A protein surface that mixes arginines and lysines with small helical residues and exposed hydrophobic side chains poses an awkward chemical problem. A binder has to accommodate the charges while covering the greasy parts, all from one backbone position. The site here, on a putative ArsR family transcriptional regulator from Gordonia otitidis, was such a surface. All structures and binding outcomes below were computed by a model, and none was measured in an experiment.

The target sequence: MKQAAEHERTGGKRSSAVTASVPSLEHRVSPDPALLGTATALFTMLSDPTRLHILWSLREEELDVGALTDAVGASRTAVSQHLAKLRFTGLVDTRREGRRIIYRLRDGHVGRVIAEALNHADHQMSGEPTHG

The starting design, a 71-residue minibinder: DDDDEDDDDDDERDLRNHREFDALIRRLVVERPAYMRAARRNGDDPATASVDFAHIAEREFDAAELAILAQ

Folding the sequences together gives this model.
Amino acid sequence: MKQAAEHERTGGKRSSAVTASVPSLEHRVSPDPALLGTATALFTMLSDPTRLHILWSLREEELDVGALTDAVGASRTAVSQHLAKLRFTGLVDTRREGRRIIYRLRDGHVGRVIAEALNHADHQMSGEPTHG
Amino acid sequence: DDDDEDDDDDDERDLRNHREFDALIRRLVVERPAYMRAARRNGDDPATASVDFAHIAEREFDAAELAILAQ
Repeated sequence: MKQAAEHERTGGKRSSAVTASVPSLEHRVSPDPALLGTATALFTMLSDPTRLHILWSLREEELDVGALTDAVGASRTAVSQHLAKLRFTGLVDTRREGRRIIYRLRDGHVGRVIAEALNHADHQMSGEPTHG
Repeated sequence: DDDDEDDDDDDERDLRNHREFDALIRRLVVERPAYMRAARRNGDDPATASVDFAHIAEREFDAAELAILAQ
């Protein structure tokens, strides 16, 4: 129904029929417990600042431990430990380049979640004081 | 961090850390569930049976990480 109501915006202040670009899950009554559990596991893994920074750094390129250490400023051993956790939970993949291990983000959805979270945090830090 | 002339040592350290942390996680994910299943078959107290893995986990992982890895 393409011709509906596009000429009716004169004089009216309410248009609750505004089409939104929303995730398909918003049209379901509710997500089931297994889906929520899987999503919660992702957020648990993202809740560490160093892991969040590692995954952010992998959004656009593949990196080894040395490059990630430089980017996130944690110890080399701590970065290696986080990478093992991320690999085991399926958030990053690896390949060998001689003696170096190269990491990459497995799923672009994870990268988008991180970008949105950081954009939100940036807006809060630049626009509003936190309520203490 | 070391000087650039020690890159080979860094690579070997990275490989060692990769293997060691992979082995640690595998112990927590594979060995702990198998140990807990054996304890249940033998009628052992589940809380007592998990003590050894609790000490390893407390040293290297926080509680939220353990919950994810155990799933």

The binder's first helix ran from an acidic stretch near the target's Arg99 and Arg76 toward its Arg87 and Phe88, and the second helix passed the target's Lys85. Each mutant was compared with the baseline, the best design so far. Edits always refer to binder residues.

Changing phenylalanine 61 to asparagine reduced predicted binding. In the second helix, Phe61 had rested against the target's Lys85, and without it the model could not place the binder with confidence. A broad ring can cover the hydrocarbon part of a lysine, which a small polar amide probably could not.

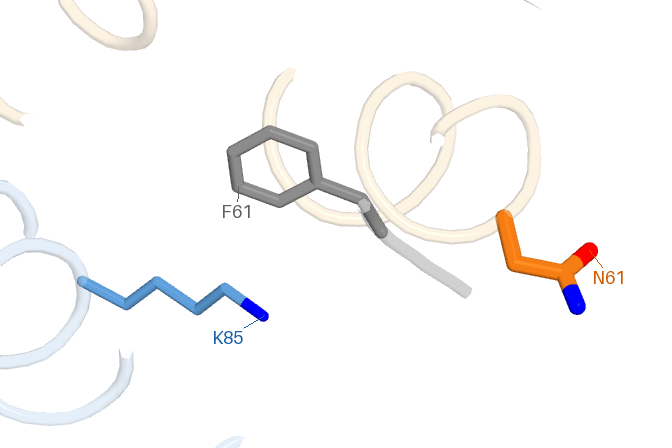
Phenylalanine 61 to asparagine, overlaid on the earlier pose near Lys85, with the old side chain gray, the new one orange and target residues blue. Here and below, any dashes link polar atoms that lie close in one sampled model; the discussion ignores those that don't recur across predictions.

With phenylalanine 21 to asparagine, in the first helix, predicted binding was unchanged. The ring had lain across the target's Thr77, Ser80 and Gln81. Asparagine instead hydrogen-bonded to the Ser80 backbone and touched Gln81 and Ala84. On this fairly polar patch, a hydrogen bond may have made up for lost packing.

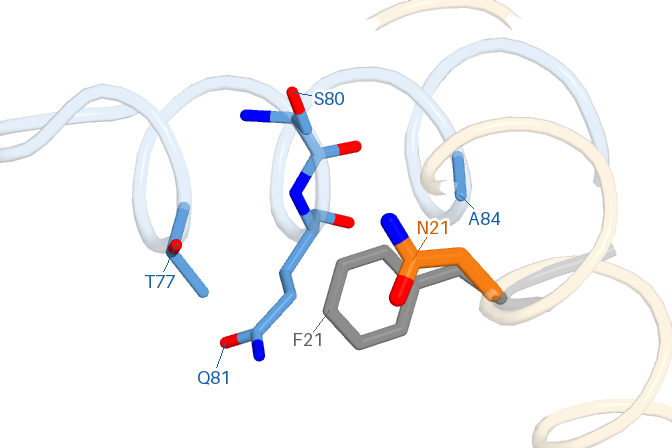
Phenylalanine 21 to asparagine, beside target Thr77, Ser80, Gln81 and Ala84.

Aspartate 8 to lysine made no real difference to the calculation. The salt bridge to the target's Arg99 disappeared, though lysine still leaned on that residue. The binder's Asp11 took over the pairing, which may explain why a charge reversal was tolerated.

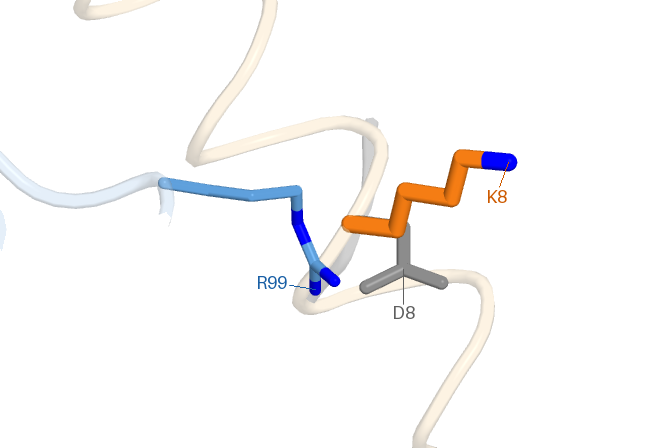
Aspartate 8 to lysine, next to target Arg99.

Glutamate 65 to glutamine left predicted binding about level. Glu65, in the second helix, had formed salt bridges with the target's Arg51 and Lys85, whereas glutamine lay against Gln81. The binder shifted, gaining contacts with the target's Ala84, Arg87 and Phe88 that perhaps offset the loss.

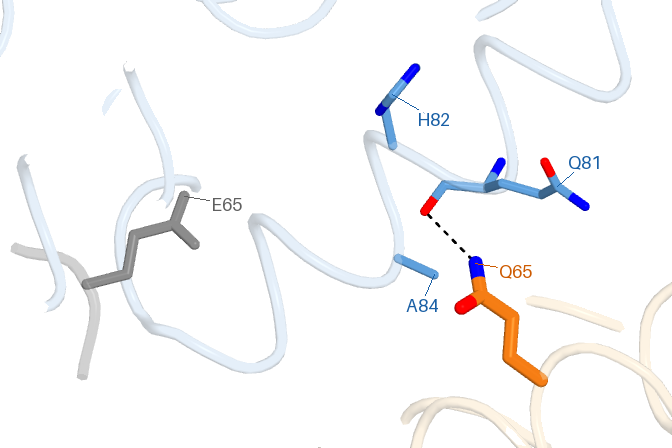
Glutamate 65 to glutamine, with the old binder overlaid on the new pose near target Gln81, His82 and Ala84.

Aspartate 11 to arginine was neither favored nor disfavored. The aspartate had only grazed the target's Arg99 and Arg100. The longer arginine packed against both but brought its positive charge close to Arg100, so contact and repulsion may have cancelled.

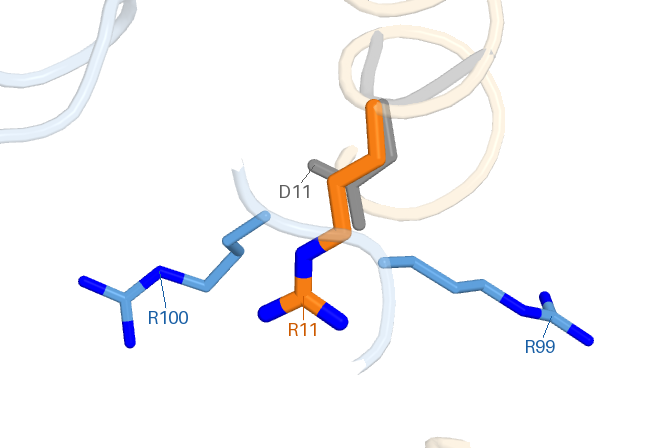
Aspartate 11 to arginine, alongside target Arg99 and Arg100.

When the edit was aspartate 22 to leucine, the modelled interface deteriorated sharply. Asp22, in the first helix, had made a salt bridge with the target's Arg87, and the mutant had no reliable docked position. Leucine is similar in size but uncharged, which suggests that this ion pair helped locate the helix.

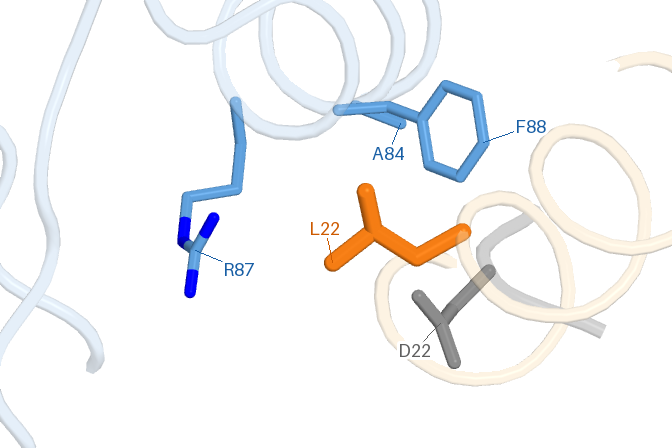
Aspartate 22 to leucine, near target Ala84, Arg87 and Phe88.

Aspartate 1 to proline did not move predicted binding appreciably. Neither residue, at the binder's loose N-terminal tip, kept any lasting contact with the target.

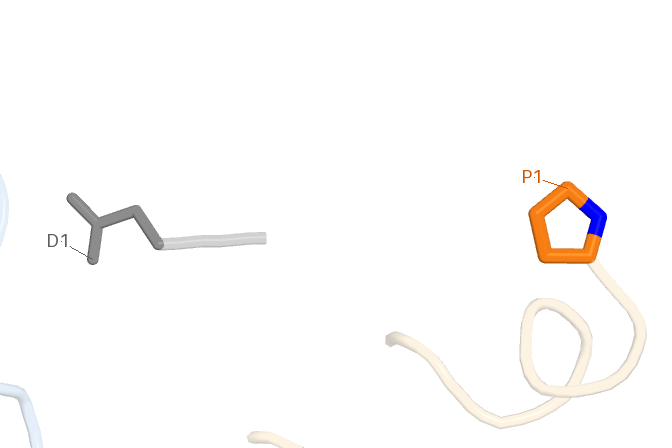
Aspartate 1 to proline, with the old binder overlaid on the new pose and no target residue near enough to show.

Predicted binding also held steady with leucine 15 to alanine. Leu15 had nestled against the target's Arg99 and Ile101, while alanine just brushed Ile101. That packing apparently contributed little.

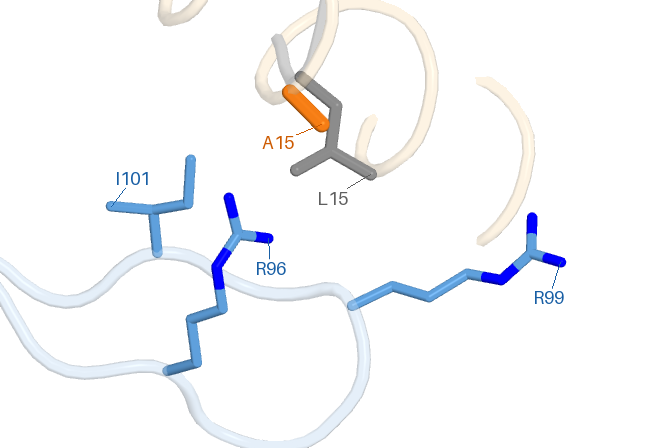
Leucine 15 to alanine, facing target Arg96, Arg99 and Ile101.

Valine 51 to leucine improved the modelled interface greatly. Val51, in the second helix, had made no consistent contact, but leucine, longer by one carbon, reached the target's Thr40. The whole binder resettled. Its Ile25 gained contact with the target's Arg87, Leu28 with Phe88 and Leu15 with Arg96, while the first helix gave up packing against Arg76, Thr77 and Ser80. The benefit probably came from this new seating as well as the added reach. This mutant became the baseline.

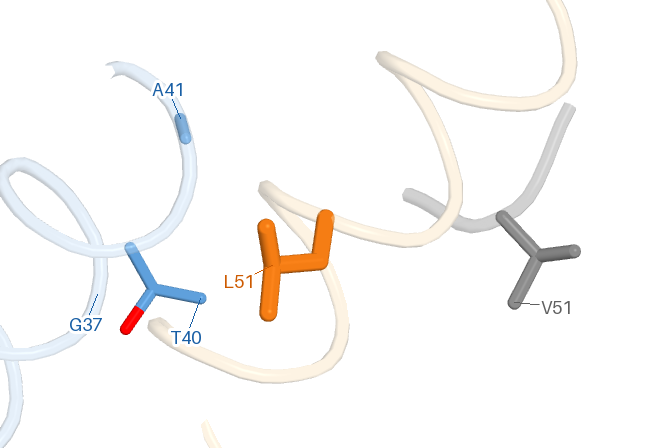
Valine 51 to leucine, with the old binder overlaid on the new pose near target Gly37, Thr40 and Ala41.

On that background, glutamate 65 to tryptophan was disfavored by the calculation. In the new pose, Glu65 had been hydrogen-bonding to the target's Gln81. Tryptophan lost that bond and spread over Thr77, Ala78 and Gln81, although the binder's Phe61 backbone and Asp62 now bonded to Gln81. Since glutamine had been tolerated earlier, the trouble may have been a bulky ring at a polar spot, more than the missing charge.

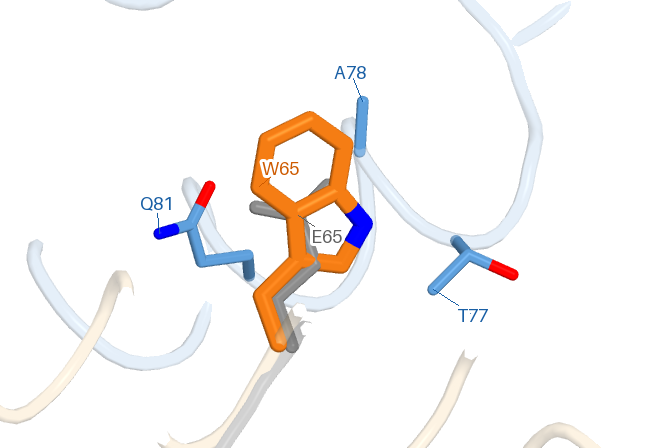
Glutamate 65 to tryptophan, against target Thr77, Ala78 and Gln81.

Arginine 13 to threonine greatly reduced predicted binding. Arg13, in the first helix, had sat near the like charge of the target's Arg76, and threonine made no stable contact. Removing a repulsion should have helped, so the local contacts do not explain the result. The binder did slip, regaining its old contacts with the target's Thr77 and Ser80 and losing some with Arg87 and Phe88. Threonine's poorer fit in helices might have contributed.

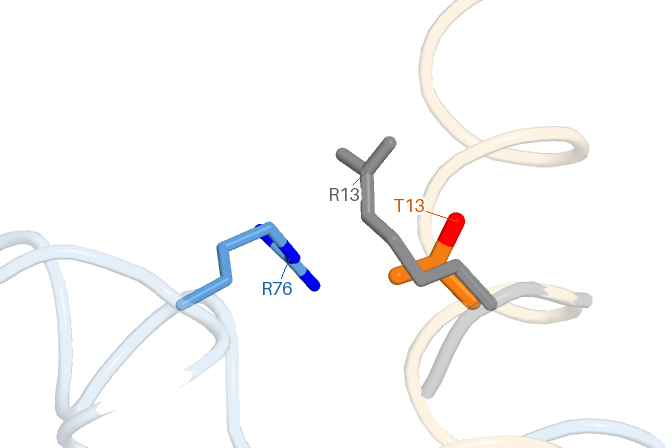
Arginine 13 to threonine, near target Arg76.

The calculation strongly disfavored histidine 18 to tyrosine. His18 had packed against the target's Arg87 and Ile101 while hydrogen-bonding to Tyr103. Tyrosine kept the packing but bonded to Arg87 instead. The binder again moved toward Thr77 and Ser80, and its Ile25 and Leu28 came off the target's Arg87 and Phe88. The larger ring probably could not reproduce histidine's geometry.

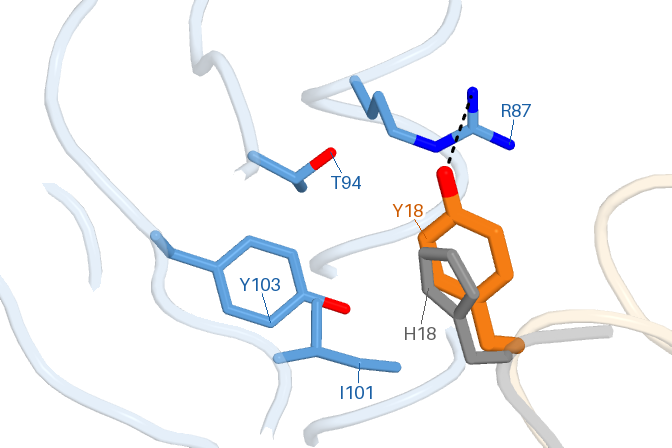
Histidine 18 to tyrosine, among target Arg87, Thr94, Ile101 and Tyr103.

With serine 50 to isoleucine, predicted binding improved. Serine had formed no persistent contact, whereas isoleucine lay on the target's Ala34 and Gly37. Such small residues leave a flat stretch of helix that a larger hydrophobic side chain can plausibly cover. The binder's Pro46 also gained contact with the target's Pro33 and Ala34, and its Arg32 with Phe88. The baseline now carried both Ile50 and Leu51.

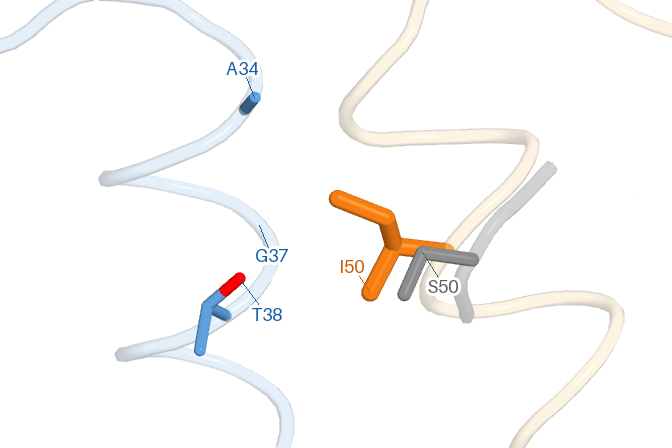
Serine 50 to isoleucine, beside target Ala34, Gly37 and Thr38.

Aspartate 1 to serine left predicted binding unchanged. Like proline before it, serine stayed clear of the target.

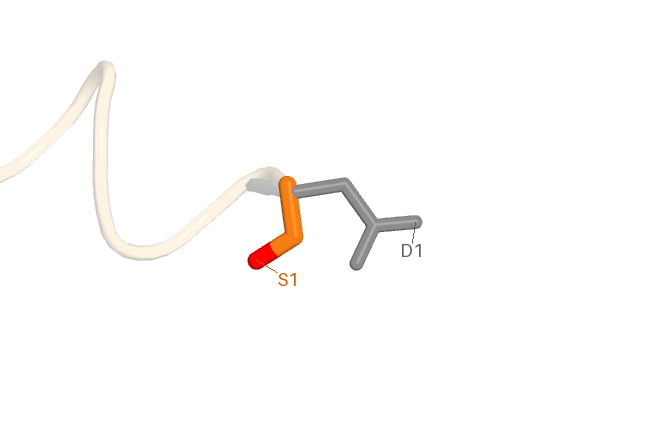
Aspartate 1 to serine, with no target residue within drawing range.

The calculation was similarly indifferent to aspartate 3 to serine. This position, at the start of the first helix, engaged the target neither before nor after, so its charge seemed dispensable.

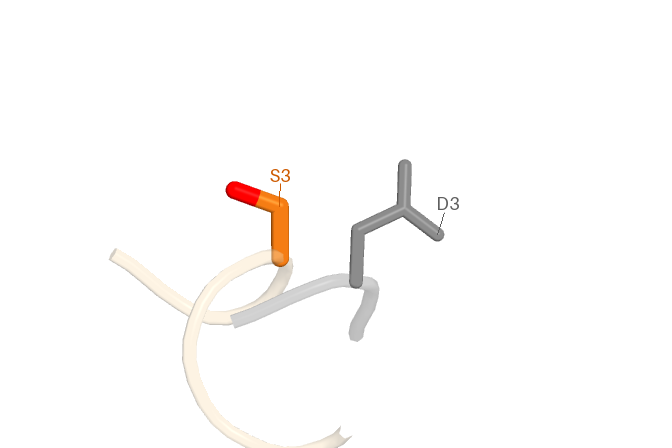
Aspartate 3 to serine, with no target residue nearby to draw.

After glutamate 58 to glutamine, the modelled interface was about as good as before. This second-helix residue gave up a salt bridge with the target's Lys85 and packed against Lys85 and Met45 instead, apparently an even trade.

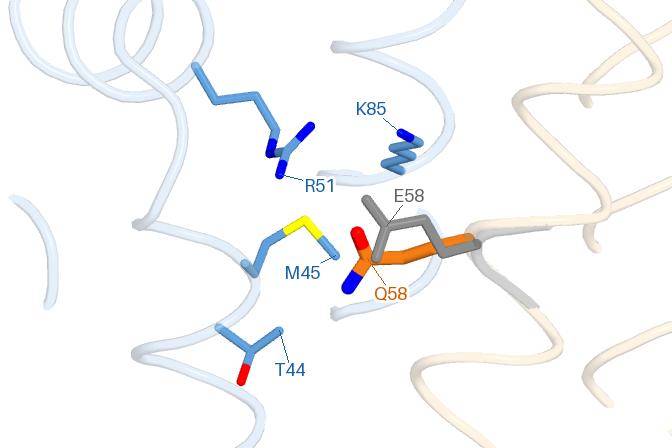
Glutamate 58 to glutamine, near target Thr44, Met45, Arg51 and Lys85.

Aspartate 14 to lysine cut predicted binding severely. Asp14 had touched the target's Val65 and formed a salt bridge with Arg76. Lysine touched both but set a positive charge against the arginine, and the binder's Asp10 lost its packing there too. Turning attraction into repulsion was the likely cause.

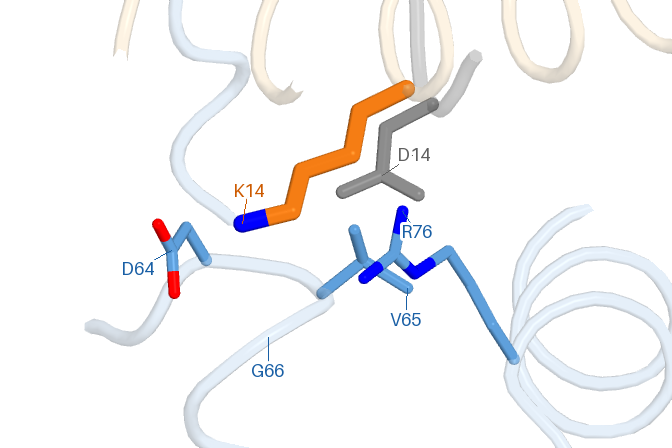
Aspartate 14 to lysine, beside target Asp64, Val65, Gly66 and Arg76.

The modelled interface deteriorated badly with aspartate 45 to leucine. Asp45, in the loop before the second helix, had scarcely met the target's Pro33, and leucine made no regular contact. The binder shifted, pulling Ile25 off the target's Arg87, and Leu28 and Arg32 off Phe88. Aspartates often cap the start of a helix, so the cause may have lain within the binder, though the contacts cannot establish that.

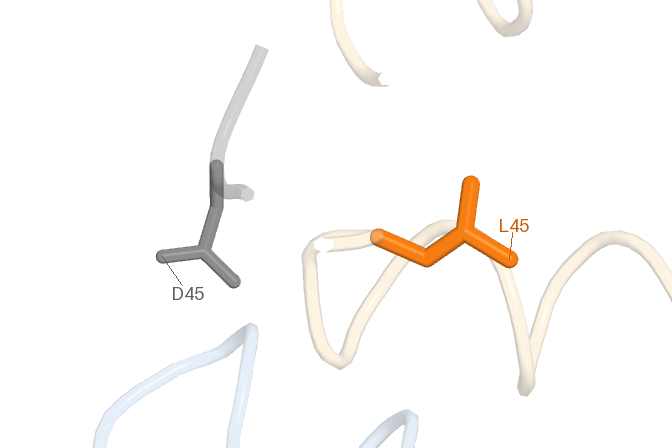
Aspartate 45 to leucine, with the old binder overlaid on the new pose and no target residue close enough to appear.

The best design overall kept just valine 51 to leucine and serine 50 to isoleucine. Its interface was confidently modelled, and its predicted binding was far better than at the start.

Its sequence: DDDDEDDDDDDERDLRNHREFDALIRRLVVERPAYMRAARRNGDDPATAILDFAHIAEREFDAAELAILAQ

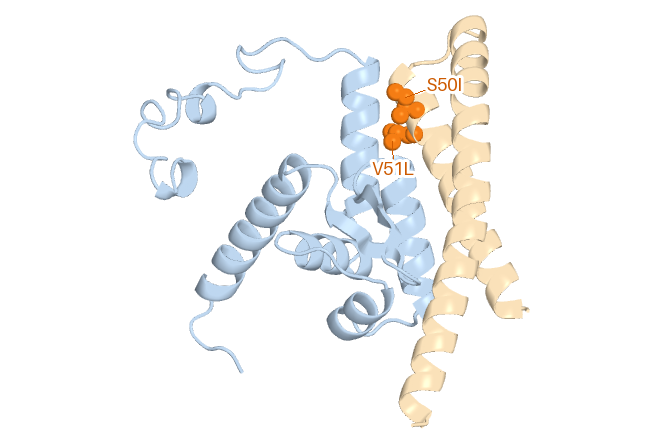
The final complex, with the target pale blue, the binder pale orange and the side chains that differ from the start as orange spheres.

For this target, the predictions favored hydrophobic side chains at binder positions 50 and 51, large enough to reach the target helix running from Ala34 to Ala41. They favored aspartates at 14 and 22 to pair with the target's Arg76 and Arg87, histidine at 18 to bond with Tyr103, and phenylalanine at 61 against Lys85. The preferred pose also gathered the binder's Ile25, Leu28, Val29, Arg32 and Ala57 around the target's Phe88, although none of these was edited directly.

The predictions argued against a positive charge at 14, a hydrophobic replacement at 22, larger rings at 18 or 65, and a small polar residue at 61. They also favored keeping Arg13 and Asp45, despite their unpromising contacts. Binder positions 1, 3, 8, 11, 15, 21 and 58 tolerated the edits tried, making them the likeliest places to vary a design at little predicted cost.